# Reading a Minibinder's Grip on NusB, One Substitution at a Time

The target is the transcription antitermination factor NusB from Phycisphaerae, or possibly one domain of it. The binder is a 63-residue minibinder. Structures and outcomes here are all computed: whether a change helps or hurts binding is a prediction that no experiment has checked.

Target sequence: MKITRNTSRNALTVLYQLDCGATIDDPDLRSSLDHSDDDDRPAGIGEEGERQLGYDLACSIWMQQKEADENIAALTPEWPTHRQPIIDRNLLRMGWFEITTDRTPPKLAINEAVELAREYSTTQSSLFVNGVLDRIYHGDREAVSDELPTPNADVEG

Starting binder sequence: QSEEEEQFLMDYYTYVDYIENGKSYEMMVIYFKYNGYSKKEAKERIKKLEKYKELKERGEINN

Here is the predicted structure of the unmutated complex.
């Protein structure tokens, strides 16, 4: 089944809860997507199938979140995971997961994460998410160039 | 600089970005709920950010 935008939105809602301390075994985690908006938990969006797929996706991502964070942190040494906005780091985890597990065509996965960043985060976040996920997609070939300042910031030479 | 001060400035950047891009108040509340705030805390935060922006526009705070 193809991941829809609503599936990804539901996955973000679940990832947020996991990131804030919920566990995969929490009986309220899945059911939170079936309730109306509530002060402490974001509501689910769209049809039941999209809510179920979003939940399944989030759990799959979360089971690999340590590996995701290690790979992302290697590309963002000045912006470690704990300093990133919660929604931005979860969008990076989602994109990393979809690219590395070959679950979604990489360019589609990047585009979905960037569109979600524009919707739920900021313009600057969308550029950041795009840059990091693009490097993940292309592997190590760009890691060196993005981390290094120009050799001479004042003058070429 | 404290984590709270740094977070407030990041939230201010977000608030300004949302205003400039015409995003609704409801979308701002959703943003903050996805970033560790309850709905009540998100609304309180937005009020503080709005006041901060007004003070900057009046020149009562620099930077």

How does the starting design sit? Mostly on its first two helices. In helix 2, binder Tyr34 packs among target Thr13, Tyr16, Pro42, Ile87 and Tyr120, and hydrogen-bonds to Thr13. Around it, Ile30 packs on target Tyr120, Tyr31 on Ser121 and Met27 on Glu119, while Asn35 hydrogen-bonds to the backbone of Ile86. Lys33 pairs with target Asp37.

Helix 1 brings Thr14, Asp17 and Tyr18 to the target's 120–123 stretch. Between the helices, binder Lys23 reaches the backbone of target Arg118, Glu119 and Ser121. In helix 3, Lys39 meets target Asp39.

Each mutant below is compared with the parent, the best design so far, and replaces it only if predicted to bind better.

## D17A

How does trading binder Asp17 for alanine alter the predicted interaction? It is diminished, and the parent stays. Asp17 packs on target Thr122 and hydrogen-bonds to Thr123, including its backbone. The model cannot place Ala17 reliably. Alanine's side chain has no polar group, so losing those hydrogen bonds is a likely reason.

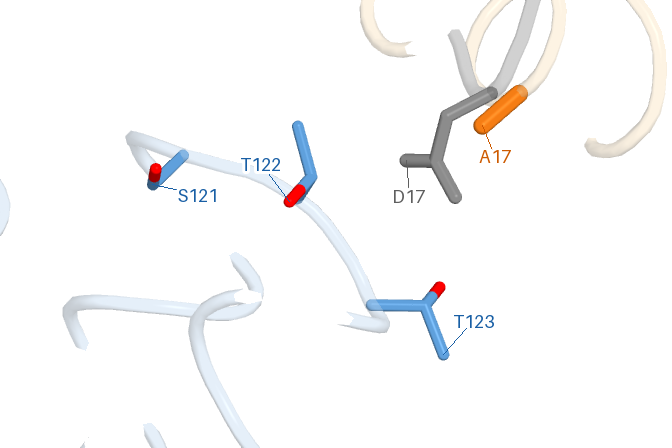
Close-up of D17A laid onto the earlier design's pose, with the old side chain gray, the new one orange and target Ser121, Thr122 and Thr123 blue. Here and below, any dashes link polar atoms that lie close in one sampled model; some don't hold up in repeat predictions, and the text doesn't count them.

## S2T

Does swapping Ser2 for threonine, in the loop at the binder's start, represent an improvement? No; predicted binding is neither better nor worse, and the parent stays. Neither side chain has a steady contact with the target, which probably explains the indifference.

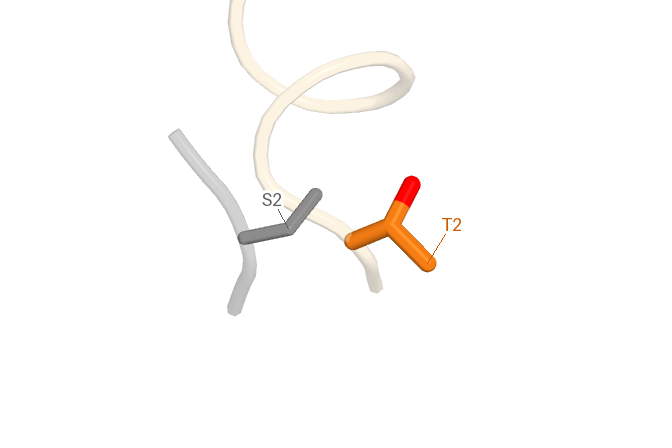
Close-up of S2T, with no target residue close enough to be drawn.

## Y18R/N35F/G59E

Suppose you are deciding whether to order a mutant with arginine at 18, phenylalanine at 35 and glutamate at 59. Better or worse than the parent? Worse, by prediction, so the parent stays. Tyr18 packs on target Ser121 and hydrogen-bonds to the backbone of Tyr120 and Ser121; Asn35 bonds to the backbone of Ile86; Gly59 touches nothing steadily. None of the three replacements settles into a trustworthy position. Phenylalanine cannot replace asparagine's side-chain hydrogen bond, but the trio doesn't show which change does the harm.

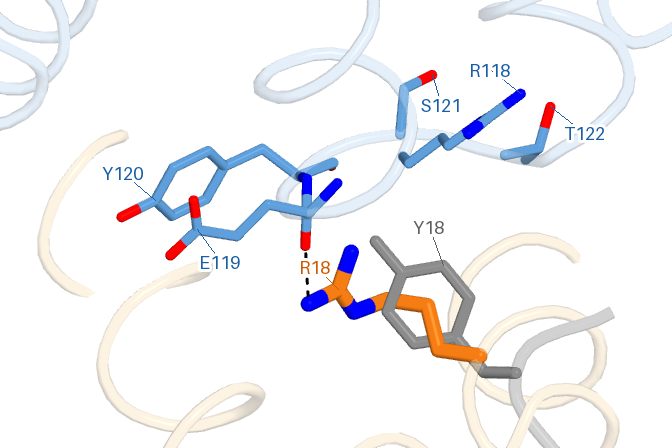
Close-up of Y18R, with target Arg118, Glu119, Tyr120, Ser121 and Thr122.

## Y18F

What if Tyr18 becomes phenylalanine, losing only its hydroxyl? The predicted interaction is essentially unaltered, and the parent stays. The hydrogen bonds to the backbone of target Tyr120 and Ser121 disappear, and the ring now packs on Thr122 instead of Ser121. Keeping an aromatic ring may compensate for the lost polar contacts.

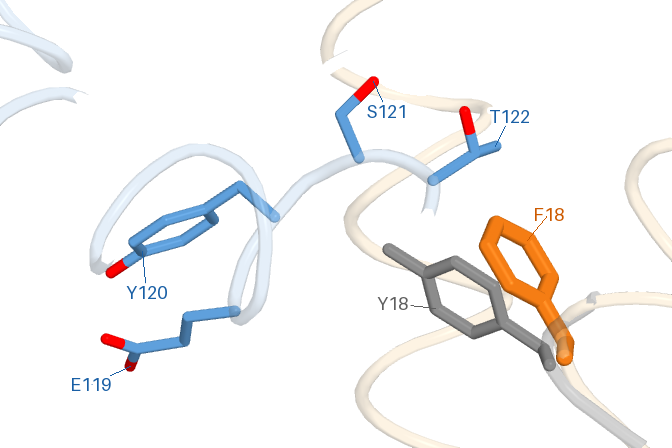
Close-up of Y18F, with target Glu119, Tyr120, Ser121 and Thr122.

## Y18L

Does leucine at the same position improve binding? No, the prediction is a regression, and the parent stays. Tyrosine's packing on target Ser121 and its backbone hydrogen bonds give way to a side chain whose placement is uncertain. Leucine, like phenylalanine, lacks the hydroxyl, but it also lacks the ring, which suggests that the ring matters here.

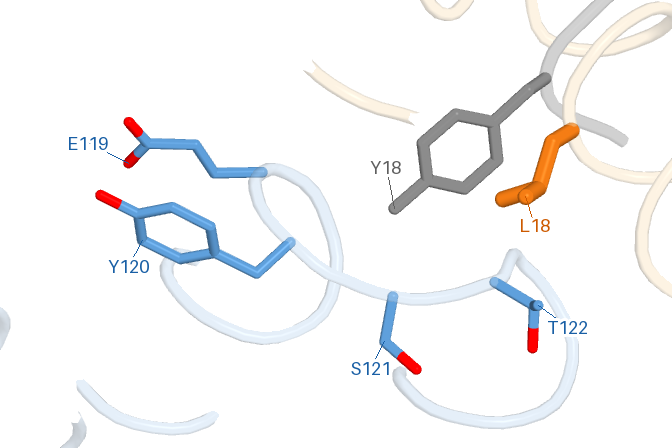
Close-up of Y18L, with target Glu119, Tyr120, Ser121 and Thr122.

## D17I/Y31E/Y34L

Would you order a mutant with isoleucine at 17, glutamate at 31 and leucine at 34? It is predicted to bind worse than the parent, which stays. The parent's Asp17 bonds to target Thr123, Tyr31 packs on Ser121, and Tyr34 packs against Thr13, Tyr16, Pro42, Ile87 and Tyr120. The model is unsure where any of the new side chains goes. Two aromatic rings and an acid vanish together, so the blame cannot be divided.

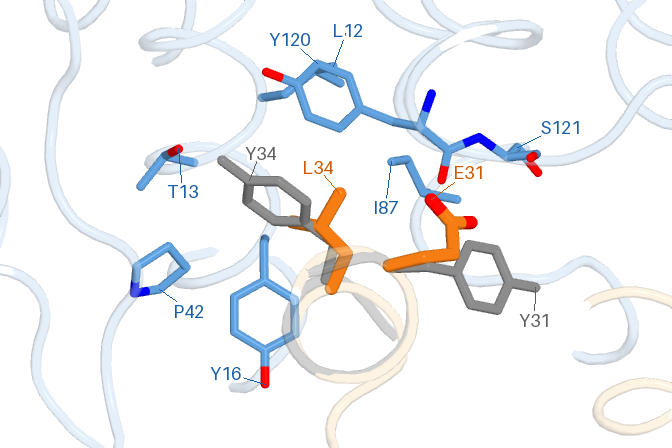
Close-up of Y34L and Y31E laid onto the earlier design's pose, with target Leu12, Thr13, Tyr16, Pro42, Ile87, Tyr120 and Ser121.

## Y13K/Y34F/K47A

How does this trio, with lysine at 13, phenylalanine at 34 and alanine at 47, alter the predicted interaction? It leaves it about the same, and the parent stays. Positions 13 and 47 have no steady target contact before or after. Phe34 loses tyrosine's hydrogen bond to target Thr13, keeps its packing and adds Leu12. One plausible reading is that the added greasy contact offsets the lost polar one.

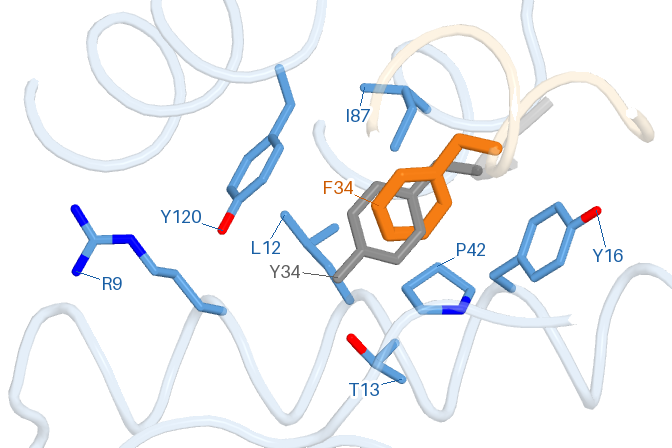
Close-up of Y34F, with target Arg9, Leu12, Thr13, Tyr16, Pro42, Ile87 and Tyr120.

## Y18R/Y31R/K33E

Does putting arginine at 18 and 31 and glutamate at 33 help? No; it is a predicted regression, and the parent stays. Two tyrosines that pack on target Ser121 are gone. So is Lys33, whose side chain pairs with Asp37 and bonds to the backbone of Asp38. No new side chain has a dependable placement. Glutamate near those aspartates would bring like charges together, a possible cost, though the three effects remain entangled.

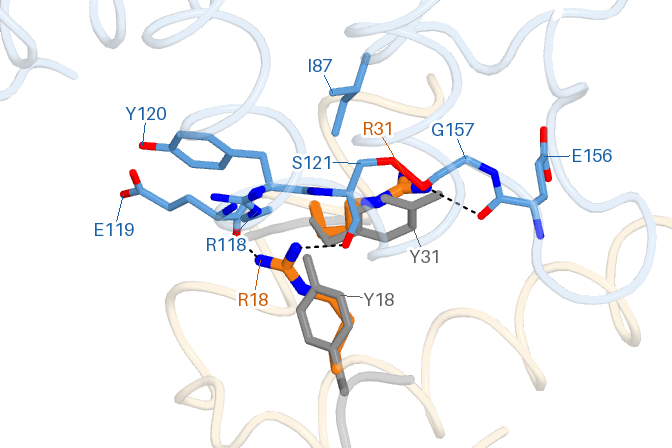
Close-up of Y31R and Y18R, with target Ile87, Arg118, Glu119, Tyr120, Ser121, Glu156 and Gly157.

## M27K

Is lysine at position 27 a better order than methionine? Neither better nor worse, the prediction says, so the parent stays. Met27 packs on target Glu119; Lys27 forms a salt bridge with that same residue. The opposite charges probably make up for the lost packing.

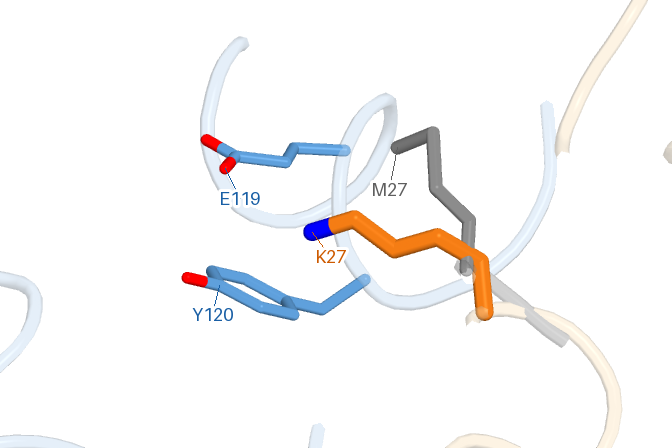
Close-up of M27K, with target Glu119 and Tyr120.

## D17Y

How does a large aromatic side chain at position 17 alter the interaction? It is predicted to weaken it, and the parent stays. Asp17's packing on target Thr122 and its hydrogen bonds to Thr123 are replaced by a tyrosine the model cannot position with confidence. Tyrosine is much bulkier and lacks aspartate's charge, so it may simply suit this spot poorly.

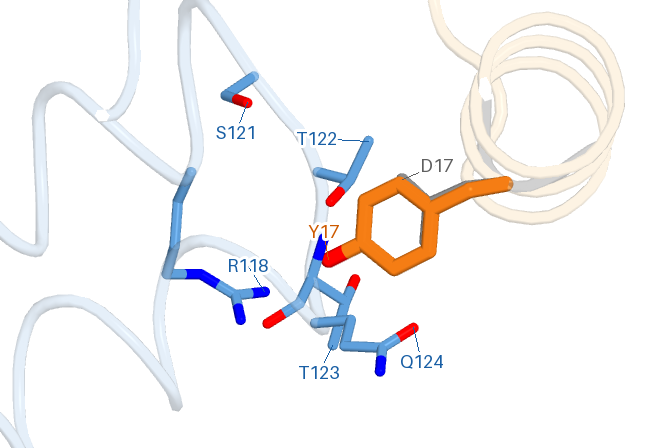
Close-up of D17Y laid onto the earlier design's pose, with target Arg118, Ser121, Thr122, Thr123 and Gln124.

## S2T/Y13R/K33M

Does combining threonine at 2, arginine at 13 and methionine at 33 represent an improvement? Yes, by prediction, and all three substitutions carry forward into the new parent. Thr2 still touches nothing steadily, and Arg13 only grazes target Asn152. At 33, lysine's salt bridge with Asp37 and its bonds to Tyr16 and the backbone of Asp38 give way to methionine packing on Arg41 and Pro42. Greasy packing may suit this spot better, but neither K33M nor Y13R has been tried alone.

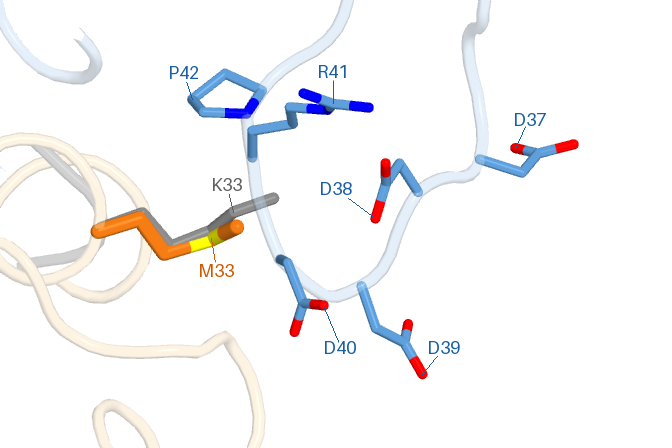
Close-up of K33M, with target Asp37, Asp38, Asp39, Asp40, Arg41 and Pro42.

## Y18M/M33K/N35F

Now lysine returns at 33, alongside methionine at 18 and phenylalanine at 35. Would you order it? It is predicted to bind far worse, and the parent stays. At stake are Tyr18's contacts with target Tyr120 and Ser121, Met33's packing on Arg41 and Pro42, and Asn35's bonds to the backbone of Ile86 and Ile87. The replacements all lack a reliable placement. Position 18 loses its ring and position 35 its polar group, but the damage cannot be assigned to either.

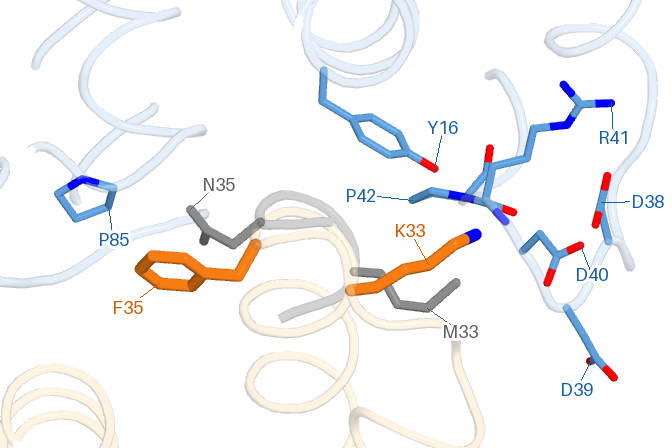
Close-up of M33K and N35F laid onto the earlier design's pose, with target Tyr16, Asp38, Asp39, Asp40, Arg41, Pro42 and Pro85.

## Y34F

How does phenylalanine at 34, now alone, alter the interaction with the target? It is predicted to enhance it, and Phe34 carries forward. The hydrogen bond to target Thr13 goes, while packing on Thr13, Tyr16, Pro42, Ile87 and Tyr120 remains. Asn35's packing on Ile87 and Lys39's backbone bond with Asp39 also drop out. Because the listed contacts only shrink, they don't explain the gain; perhaps a hydroxyl is costly to bury in mostly greasy surroundings.

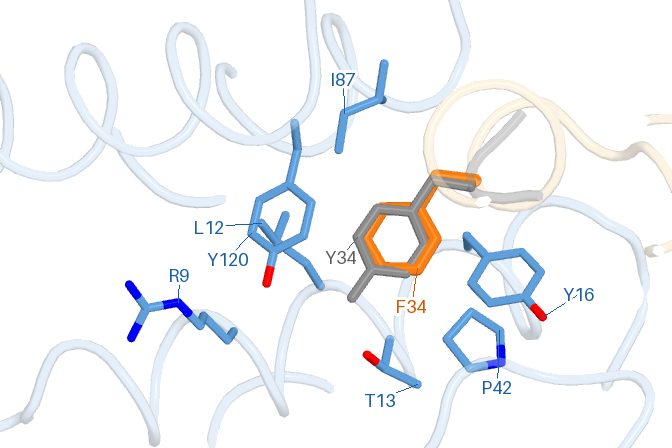
Close-up of Y34F, with target Arg9, Leu12, Thr13, Tyr16, Pro42, Ile87 and Tyr120.

## I30L

Does leucine improve on isoleucine at position 30? Yes, binding is predicted to improve, and Leu30 carries forward. Ile30 packs on target Tyr120 alone; Leu30 packs on Arg9 and Pro42 as well, and neighboring Phe34 now also meets Arg9. The two side chains are equally large and greasy, so the difference in shape is the likely cause.

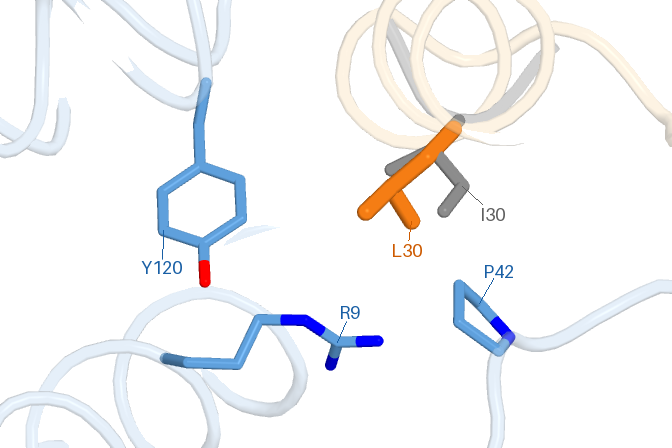
Close-up of I30L, with target Arg9, Pro42 and Tyr120.

## F34Y

With Leu30 in place, is it worth ordering a mutant that restores tyrosine at 34? It is predicted to bind worse, and the parent stays. Tyr34 regains the hydrogen bond to target Thr13 but loses packing on Arg9 and Leu12. Asn35 regains Ile87, while Lys23 no longer packs on Glu119. Again the extra hydroxyl seems to cost more than its hydrogen bond returns.

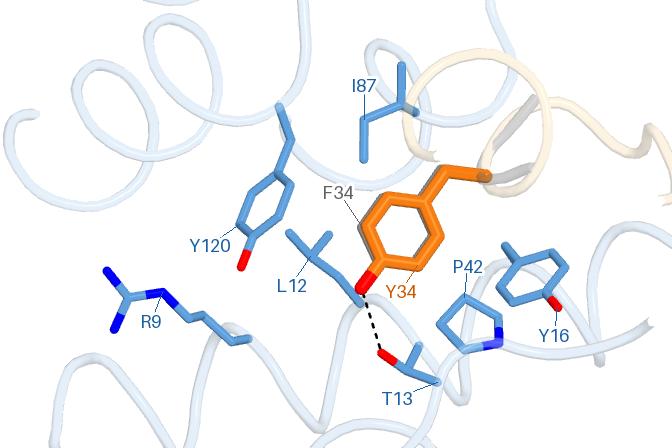
Close-up of F34Y, with target Arg9, Leu12, Thr13, Tyr16, Pro42, Ile87 and Tyr120.

## D17V

How does valine at 17 alter the interaction? It is predicted to be greatly diminished, and the parent stays. Val17 has no steady target contact, and the whole binder shifts. Thr14 loses target Thr122, and Tyr18 loses its backbone bonds to Tyr120 and Ser121. Lys23 gains a salt bridge with Glu119 but sits near the like-charged Arg9. Valine cannot form aspartate's hydrogen bonds, which may help explain why the original placement is lost.

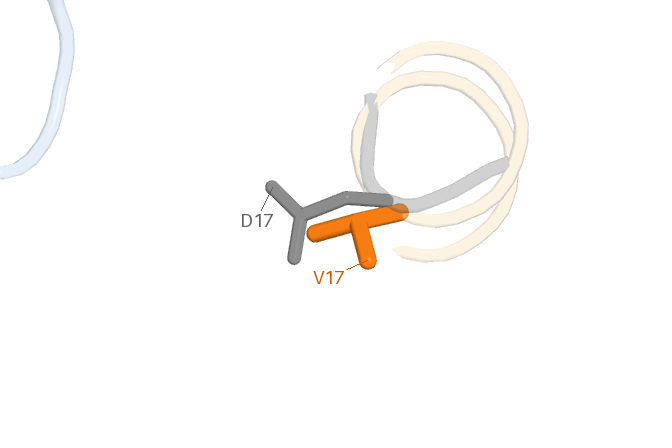
Close-up of D17V, with the old binder laid onto the new pose and no target residue close enough to be drawn.

## The best design

The best design is the parent carrying S2T/Y13R/I30L/K33M/Y34F. It is predicted to bind far better than the starting design, with a confidently modelled interface.

Best binder sequence: QTEEEEQFLMDYRTYVDYIENGKSYEMMVLYFMFNGYSKKEAKERIKKLEKYKELKERGEINN

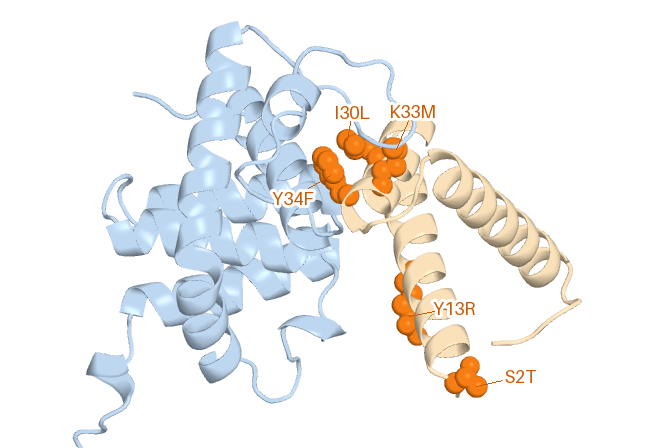
The whole final complex, with the target pale blue, the binder pale orange and the side chains that differ from the start shown as orange spheres.

## What this target wants from a binder

The predictions favor greasy, well-shaped side chains over the patch formed by target Leu12, Tyr16, Pro42, Ile87 and Tyr120. Phenylalanine is the best choice tried at 34: tyrosine is predicted weaker, and leucine appears only in a losing trio. Leucine is favored over isoleucine at 30. Methionine looks promising at 33, but its evidence comes only from combinations.

The target's 121–123 stretch asks for something more polar. Keep aspartate at 17: alanine, tyrosine and valine each lose alone, and isoleucine loses in company. Keep an aromatic ring at 18, where phenylalanine matches tyrosine but leucine does not; arginine and methionine appear only in losing combinations.

Asparagine at 35 is the cautious choice, since phenylalanine there has been tried only in losing company. Facing target Glu119, position 27 accepts methionine or lysine. Position 2 makes no steady contact, and its substitution alone changes nothing noticeable. What to avoid, above all, is giving up the hydrogen bonds of Asp17 for greasy bulk, or burying a polar group where packing does the work.